# Fitting a nanobody to a DUF3343 protein

How can a binder cover exposed hydrophobic side chains while satisfying the charges and backbone groups beside them? That is the problem posed by a patch of helix and strand on the DUF3343 domain-containing protein from a Syntrophomonadaceae bacterium. All structures and outcomes here are computed, and only experiments could confirm them.

Target: MNNQADGDIGSLIKLREYGVVTFMSTSSALKAERVMKAAERTFLVIPTPREISTSCGLSLKVVPEDINEFCQILREGGVDIDGVYHLSKDGRKTEVNRLNV

Starting nanobody: QVQLQESGGGLVQAGGSLRLSCAASGGIDDILAMAWFRQAPGKAREFAAGILLAGDITDYEDSVKGRFTISRDNAKNTMYLQMNSLKPEDTAVYYCAAAEWWSGGRARYFKNAKYWGKGTQVTVSS

In silico complex, binder last:
């Protein structure tokens, strides 16, 4: 149902505690977008948060509960992941924790 | 603040073509995606076409697929909608939208976009 997916995206846009998956290159990020779209998962492509140091300016934003599954799907799809992070925004502060996944 | 300005609307005979433009200005560095929506009289605003600016990944509503082509210039500040084989059903106000994210796939998207233009009227006569 397209409306259910739209509701999930609306919530994800506003979410202040979320996962970020980063990539080695723009090509890897675009491949990741294609892989996750084919897997029919809920995600956003976003500019890589300023607090994360990486060579690629595109990242995936996902709900925290989906992080492990996303990484599994991406690796099975042949996508090289640069890093995986948990972000929590509270006012003007952003906490960033790099995850071992 | 991002500002969006549509142009290129007008009156056209059925079967004809129009090209819409949307110029983006202001703080556009973080804009990842742009889209066209349309609102026919008495109907809800609906998605027509969208583009992820990195890699030029496009998506289309089924009713316009094959007739409409979304594109953008290399500077990433102007988006176009080439509309061919126009039908009276395409009559609507066409709105440009922009977002700092891309949701992938069709339909999921851009109703939640942060930035919107004022719209340009397209009228297709029989």
């Amino acid at each position: 149902m397209n409306n259910q997916a739209d509701g999930d995206i609306g919530s994800l846009i506003k979410l202040r505690e979320y996962g970020v998956v980063t990539f080695m290159s723009t090509s890897s990020a675009l491949k990741a977008e294609r892989v996750m779209k084919a897997a029919e998962r809920t995600f956003l492509v976003i500019p890589t948060p300023r607090e994360i140091s990486t060579s690629c300016g595109l990242s995936l934003k996902v709900v925290p509960e989906d992080i492990n599954e996303f990484c599994q799907i991406l690796r099975e799809g042949g996508v090289d992941i640069d890093g995986v992070y948990h972000l929590s925004k509270d006012g003007r502060k952003t906490e960033v924790n790099r995850l071992n996944v | 603040q991002v500002q969006l300005q549509e142009s290129g609307g007008g009156l056209v005979q059925a079967g004809g073509s129009l090209r819409l433009s949307c110029a983006a200005s202001g703080g556009i560095d973080d804009i990842l995606a742009m889209a066209w929506f349309r609102q026919a009289p008495g109907k809800a605003r609906e998605f027509a076409a969208g583009i992820l600016l990195a890699g030029d990944i496009t998506d289309y509503e089924d009713s316009v697929k094959g007739r409409f082509t979304i594109s953008r210039d290399n500077a990433k500040n102007t988006m176009y909608l080439q509309m061919n084989s126009l039908k009276p059903e395409d009559t609507a106000v066409y709105y440009c939208a922009a977002a700092e994210w891309w949701s992938g796939g069709r339909a999921r998207y851009f109703k939640n976009a942060k930035y919107w233009g004022k719209g340009t009227q397209v009228t297709v006569s029989s």

Numbering is sequential along each chain, without an antibody scheme. Initially, Leu32 in the binder's CDR1 loop meets a hydrophobic patch, while Trp101, Trp102, Ser103 and Lys111 make contacts from CDR3. Each candidate mutates the best design so far and is compared with it.

## 1. Y109L

Should we expect Y109L to leave binding intact, or change it? Change it, much for the worse, the prediction says. Binder Tyr109 only grazes target Asp6, yet leucine leaves no reliable bound pose. So faint a contact does not explain the loss.

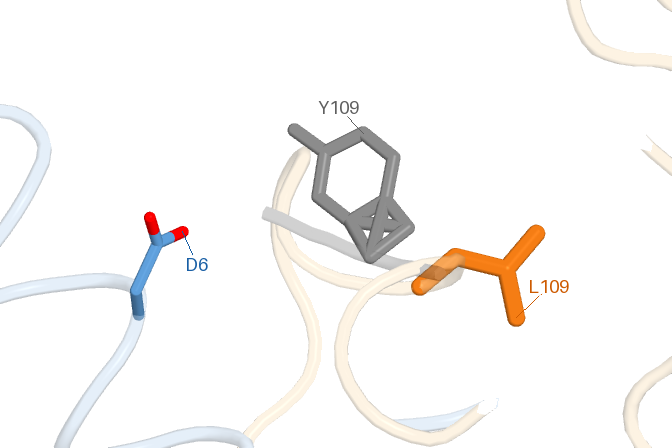
Y109L overlaid on the earlier pose, with the old side chain gray, the new one orange and target Asp6 blue. Dashes in these pictures mark polar contacts in a single prediction; the text goes by what most predictions agree on, which may be fewer bonds.

## 2. S103R/N112L

Does S103R/N112L make the binder stick better? Yes, predicted binding improves, and both mutations carry forward. Arginine keeps serine's contact with target Ile9, reaches Phe43 and hydrogen-bonds to the Arg41 backbone. Leucine settles against target Ile13, a hydrophobic partner that asparagine only brushes. Binder Gly104 gains a backbone hydrogen bond to target Glu33, against which binder Trp102 stops packing. Either mutation could supply the benefit.

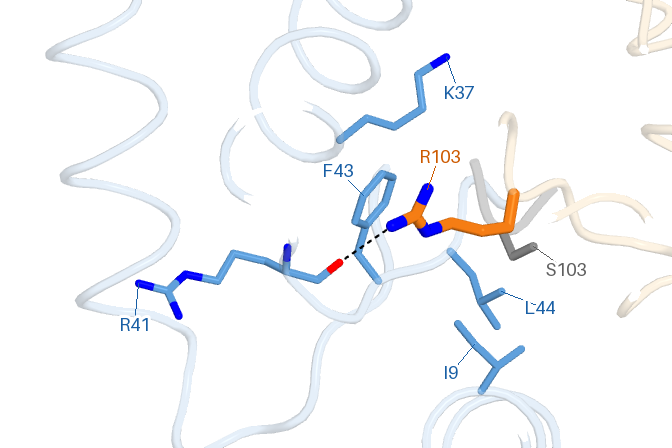
S103R beside target Ile9, Arg41 and Phe43.

## 3. W101G

If built, would W101G beat the best design so far? Probably not; it is predicted to fall far short. Binder Trp101 rests against target Ile13 and Leu44, and glycine yields no dependable pose. Removing the ring probably uncovers hydrophobic surface and loosens the loop.

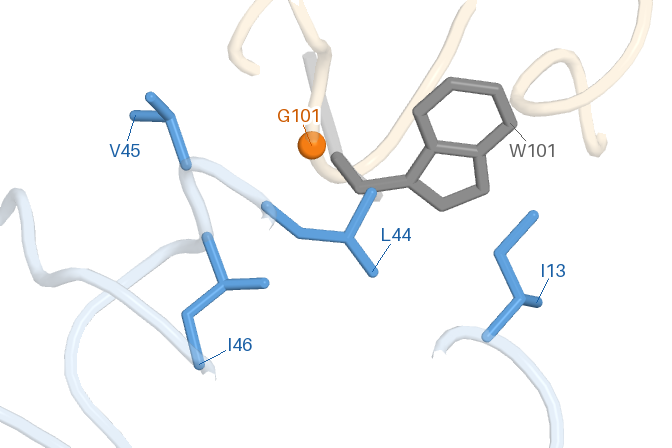
W101G beside target Ile13, Leu44, Val45 and Ile46.

## 4. W101D/G104N

What is the call on W101D/G104N: keep, cut or indifferent? Cut; modelled binding worsens sharply, with no convincing pose. Aspartate brings charge to the position facing target Ile13 and Leu44, while asparagine adds bulk where the binder backbone bonds to target Glu33. Either could be harmful.

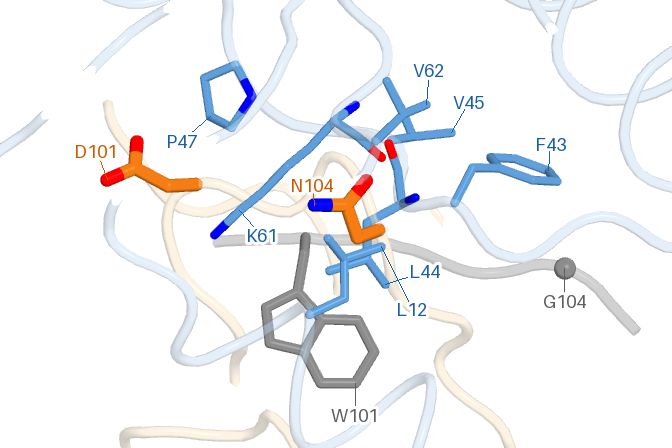
W101D/G104N overlaid on the earlier pose near target Phe43, Leu44 and Val45.

## 5. W101V/Y109D

What affinity change is expected for W101V/Y109D? A large decrease, and the pose becomes uncertain. In the best design so far, binder Tyr109 lies against target Asp6 and Ile9 and hydrogen-bonds to the Asp6 backbone. Replacing it along with binder Trp101 removes aromatic packing at both positions, so the blame cannot be divided.

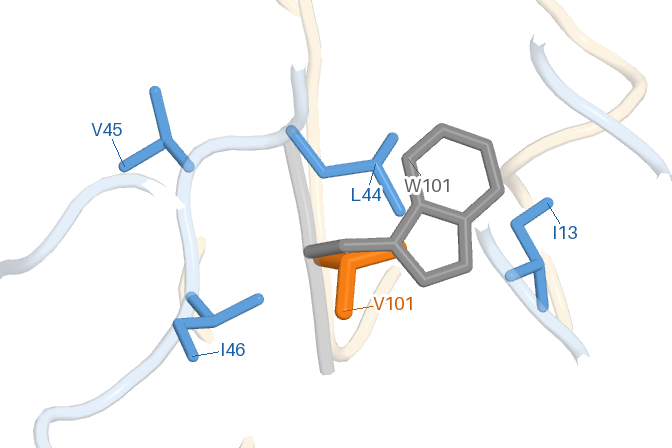
W101V beside target Ile13 and Leu44.

## 6. G104W

Should G104W leave binding intact, or change it? Predicted binding changes greatly for the worse. The backbone bond to target Glu33 survives, and the new ring touches Glu33 and Lys37, but binder Arg103 loses target Ile9. The bulk may strain the loop; added contact need not help.

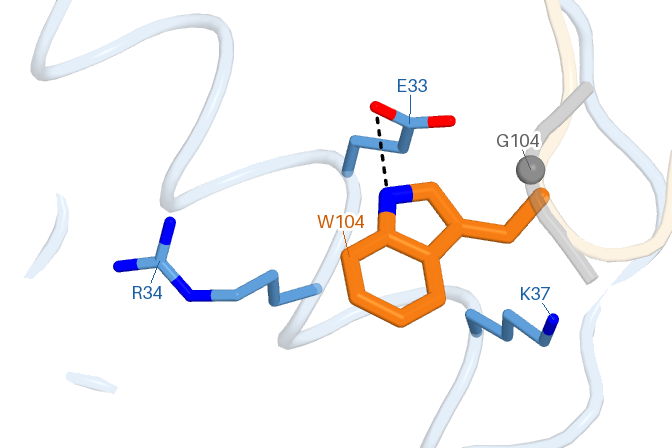
G104W beside target Glu33, Arg34 and Lys37.

## 7. L32P/E100Y

Does L32P/E100Y tighten the binder's hold? No, computed binding is far worse, without a trustworthy pose. Binder Leu32 nestles among target Val45, Ile46, Pro47 and Leu58, a patch that binder Glu100 only skims. Proline may distort CDR1, or tyrosine may crowd the patch.

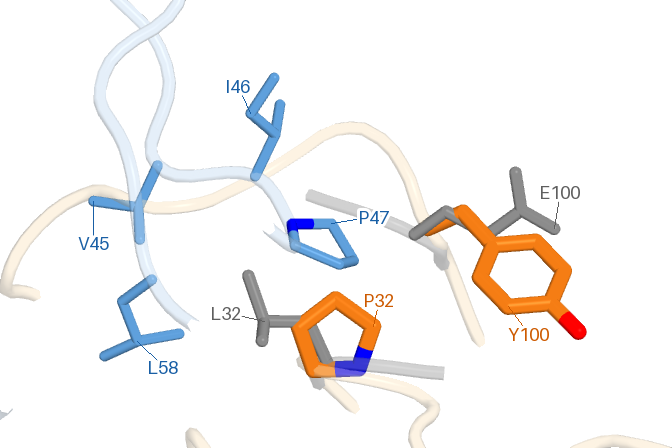
L32P/E100Y overlaid on the earlier pose near target Val45, Ile46, Pro47 and Leu58.

## 8. R103G/L112V

Would R103G/L112V, once made, outperform the best design so far? Probably not; its predicted binding falls short. Glycine gives up the bond to target Arg41 and scarcely meets Ile9 or Phe43, while valine hardly reaches target Ile13. At target Glu33, binder Trp102 regains packing but binder Gly104 loses its bond. Side-chain reach plausibly matters at either mutated position.

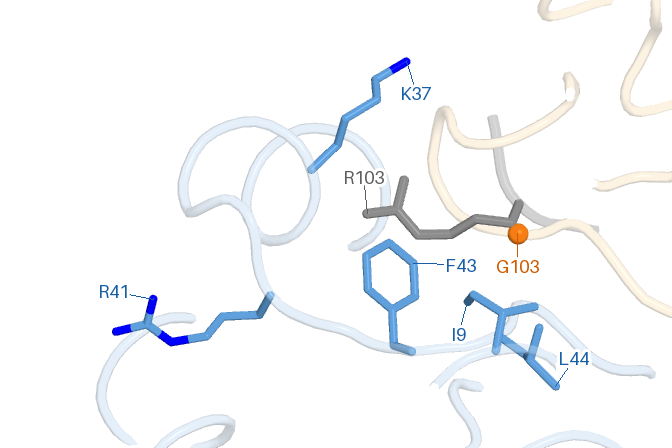
R103G beside target Ile9, Arg41 and Phe43.

## 9. L52G/W101P

Is L52G/W101P one to keep, cut or shrug at? Cut; predicted binding drops steeply, and no clear pose emerges. Leu52, in the binder's CDR2, merely brushes target Leu30. Losing tryptophan's packing against target Ile13 and Leu44 is the likelier cause, given W101G, though this pair cannot establish that.

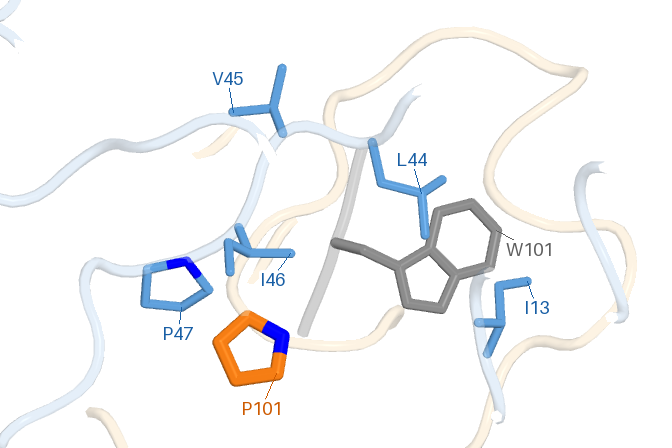
W101P overlaid on the earlier pose near target Ile13 and Leu44.

## 10. R103E

How is affinity expected to change with R103E? It decreases in the model. Glutamate contacts target Ile9 and Leu44 but cannot donate arginine's hydrogen bond to the Arg41 backbone. Packing against target Phe43 also goes, as does binder Gly104's bond to target Glu33. A long hydrogen-bond donor seems preferable here.

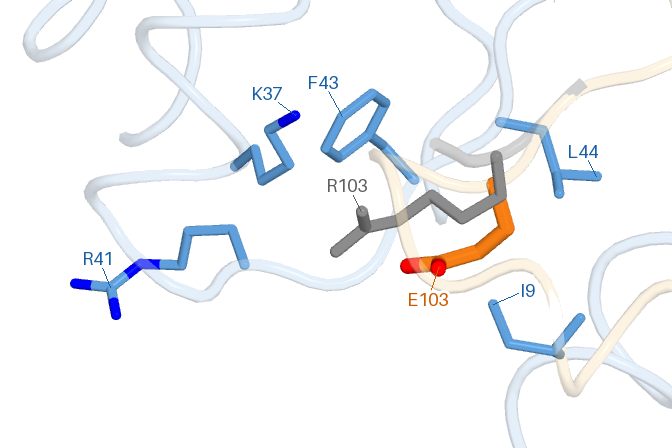
R103E beside target Ile9, Arg41, Phe43 and Leu44.

## 11. W101Q/R103F

Should we expect W101Q/R103F to preserve binding, or alter it? Alter it, with a large predicted loss. Glutamine touches target Ile46 instead of Ile13 and Leu44. Phenylalanine keeps target Ile9 but loses Phe43 and Arg41, and binder Gly104's hydrogen bond disappears. Both packing and polar pairing appear to suffer.

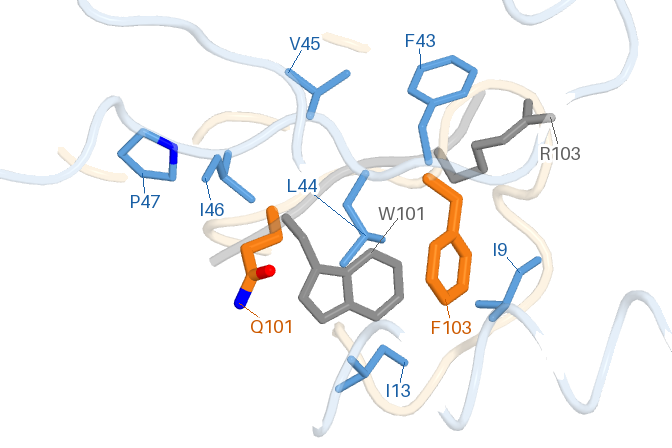
W101Q/R103F beside target Ile9, Ile13, Leu44 and Ile46.

## 12. R106L

Does R106L help the binder stick? Yes, predicted binding improves, and the mutation carries forward. Binder Arg106 only grazes target Ala5, and leucine makes no lasting target contact, so the benefit seems indirect. Binder Asp30 gains packing against target Pro47, and binder Arg108 hydrogen-bonds to the target's Asn2 backbone. Binder Trp102 trades its hydrogen bond to target Glu33 for packing. Perhaps the loop settles differently.

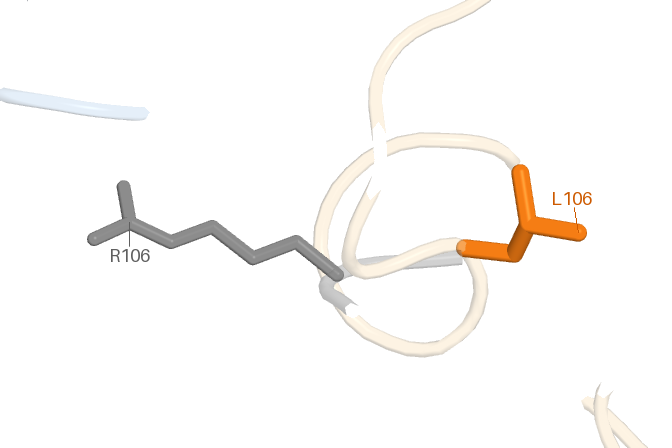
R106L, with the old binder overlaid on the new pose and no target residue near enough to draw.

## 13. W102I/R103F

If built, would W102I/R103F surpass the best design so far? Probably not; it falls far short in the prediction and lacks a reliable pose. Binder Trp102 lies against target Glu33 and Val45 and pairs backbone to backbone with Val45. Isoleucine may support that arrangement poorly, while phenylalanine cannot supply arginine's hydrogen bond.

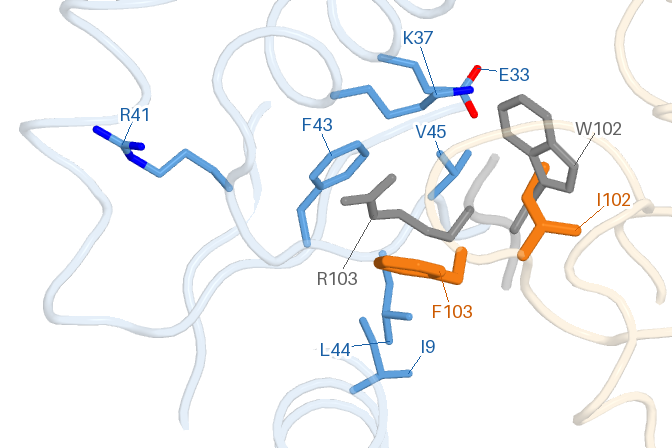
W102I/R103F beside target Glu33, Arg41, Phe43 and Val45.

## 14. W101V/R103F

Keep, cut or indifferent: where does W101V/R103F land? Cut; computed binding is much worse and the placement uncertain. Valine is hydrophobic but probably too small to span target Ile13 and Leu44. Removing arginine's bond to target Arg41 may add to the cost.

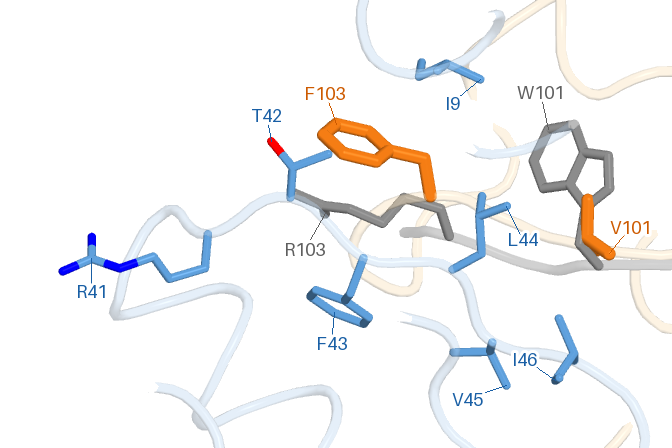
W101V/R103F beside target Arg41, Phe43 and Leu44.

## 15. W101M/R103Y

What affinity change should we expect from W101M/R103Y? A large predicted decrease. Methionine contacts target Ile13, Leu44 and Ile46, and tyrosine contacts target Ile9 and Phe43. However, the bond to target Arg41 goes, and binder Arg108 loses its hydrogen bond to target Asn2 and salt bridge to Asp6. Touching the same hydrophobic residues is apparently insufficient.

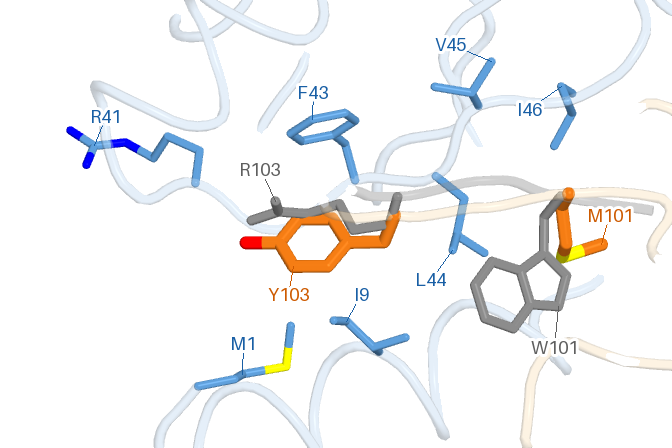
W101M/R103Y beside target Ile9, Phe43, Leu44 and Ile46.

## 16. W102F/L112H

Should W102F/L112H leave binding as it is, or shift it? Modelled binding shifts far downward, with no dependable pose. Phenylalanine offers target Glu33 and Val45 a smaller ring, while histidine brings polarity where binder Leu112 now meets target Ile9 and Ile13. Their effects cannot be separated.

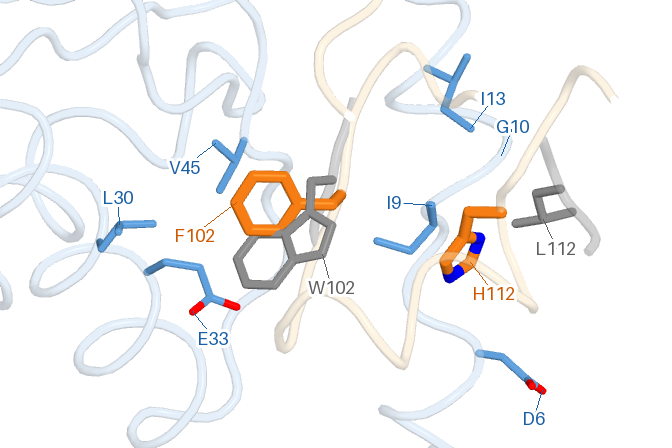
W102F/L112H beside target Ile9, Ile13, Glu33 and Val45.

## 17. Y109L

Does Y109L improve binding in this changed background? No, predicted binding is again far worse, and the pose is unresolved. Binder Tyr109 now rests against target Ile9. Since leucine is also hydrophobic, tyrosine's shape or hydroxyl may matter, perhaps by supporting CDR3 itself.

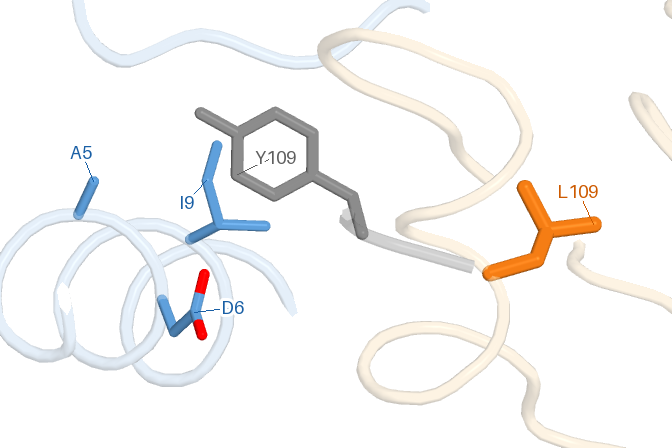
Y109L overlaid on the earlier pose near target Ala5, Asp6 and Ile9.

## 18. R103F

Would R103F alone beat the best design so far? Probably not; it is predicted to fall short. The ring contacts target Ile9, Thr42 and Phe43 but forfeits the Arg41 bond. Binder Gly104 loses its bond to target Glu33, and binder Leu112 loses target Ile9. The decline is milder than in candidates 13 and 14, suggesting that their tryptophan mutations carry costs of their own.

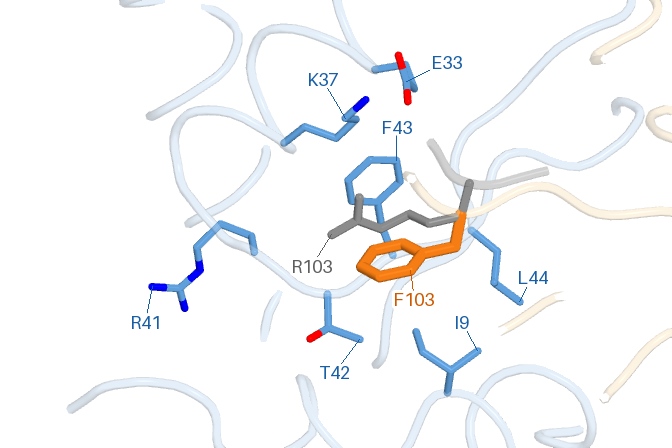
R103F beside target Ile9, Arg41, Thr42 and Phe43.

## What this target wants

The best design overall is candidate 12, carrying S103R/R106L/N112L. It has a confidently modelled interface and is predicted to bind far better than the start.

Final sequence: QVQLQESGGGLVQAGGSLRLSCAASGGIDDILAMAWFRQAPGKAREFAAGILLAGDITDYEDSVKGRFTISRDNAKNTMYLQMNSLKPEDTAVYYCAAAEWWRGGLARYFKLAKYWGKGTQVTVSS

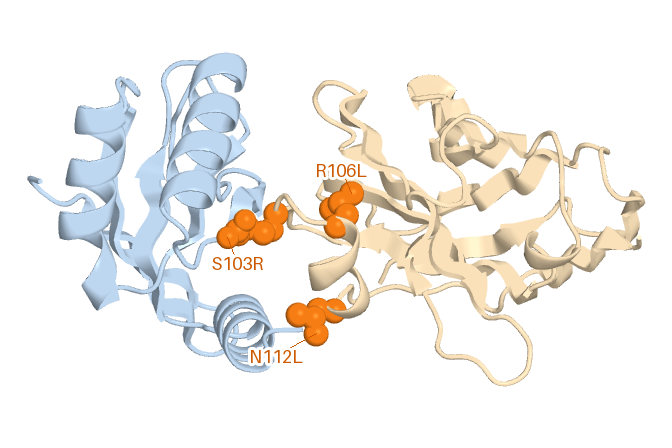
The final complex, with the target pale blue, the binder pale orange and side chains that differ from the start as orange spheres.

The predictions favor a hydrophobic center: binder Trp101 against target Ile13 and Leu44, binder Trp102 along target Val45, and binder Tyr109 against target Ile9. Leucines at binder positions 32 and 112 extend that packing, though neither is tested alone.

Around this center, they favor polar partners. Binder Arg103 reaches the target's Arg41 backbone, and compact binder Gly104 bonds to target Glu33. Binder Asp30 and Arg108, never mutated, form modelled salt bridges with target Arg50 and Asp6, respectively. Leucine is preferred to arginine at binder position 106, apparently indirectly.

The predictions argue against shrinking the binder's aromatic anchors, adding bulk at position 104, or trading Arg103's hydrogen bond for an acid or more hydrophobic contact.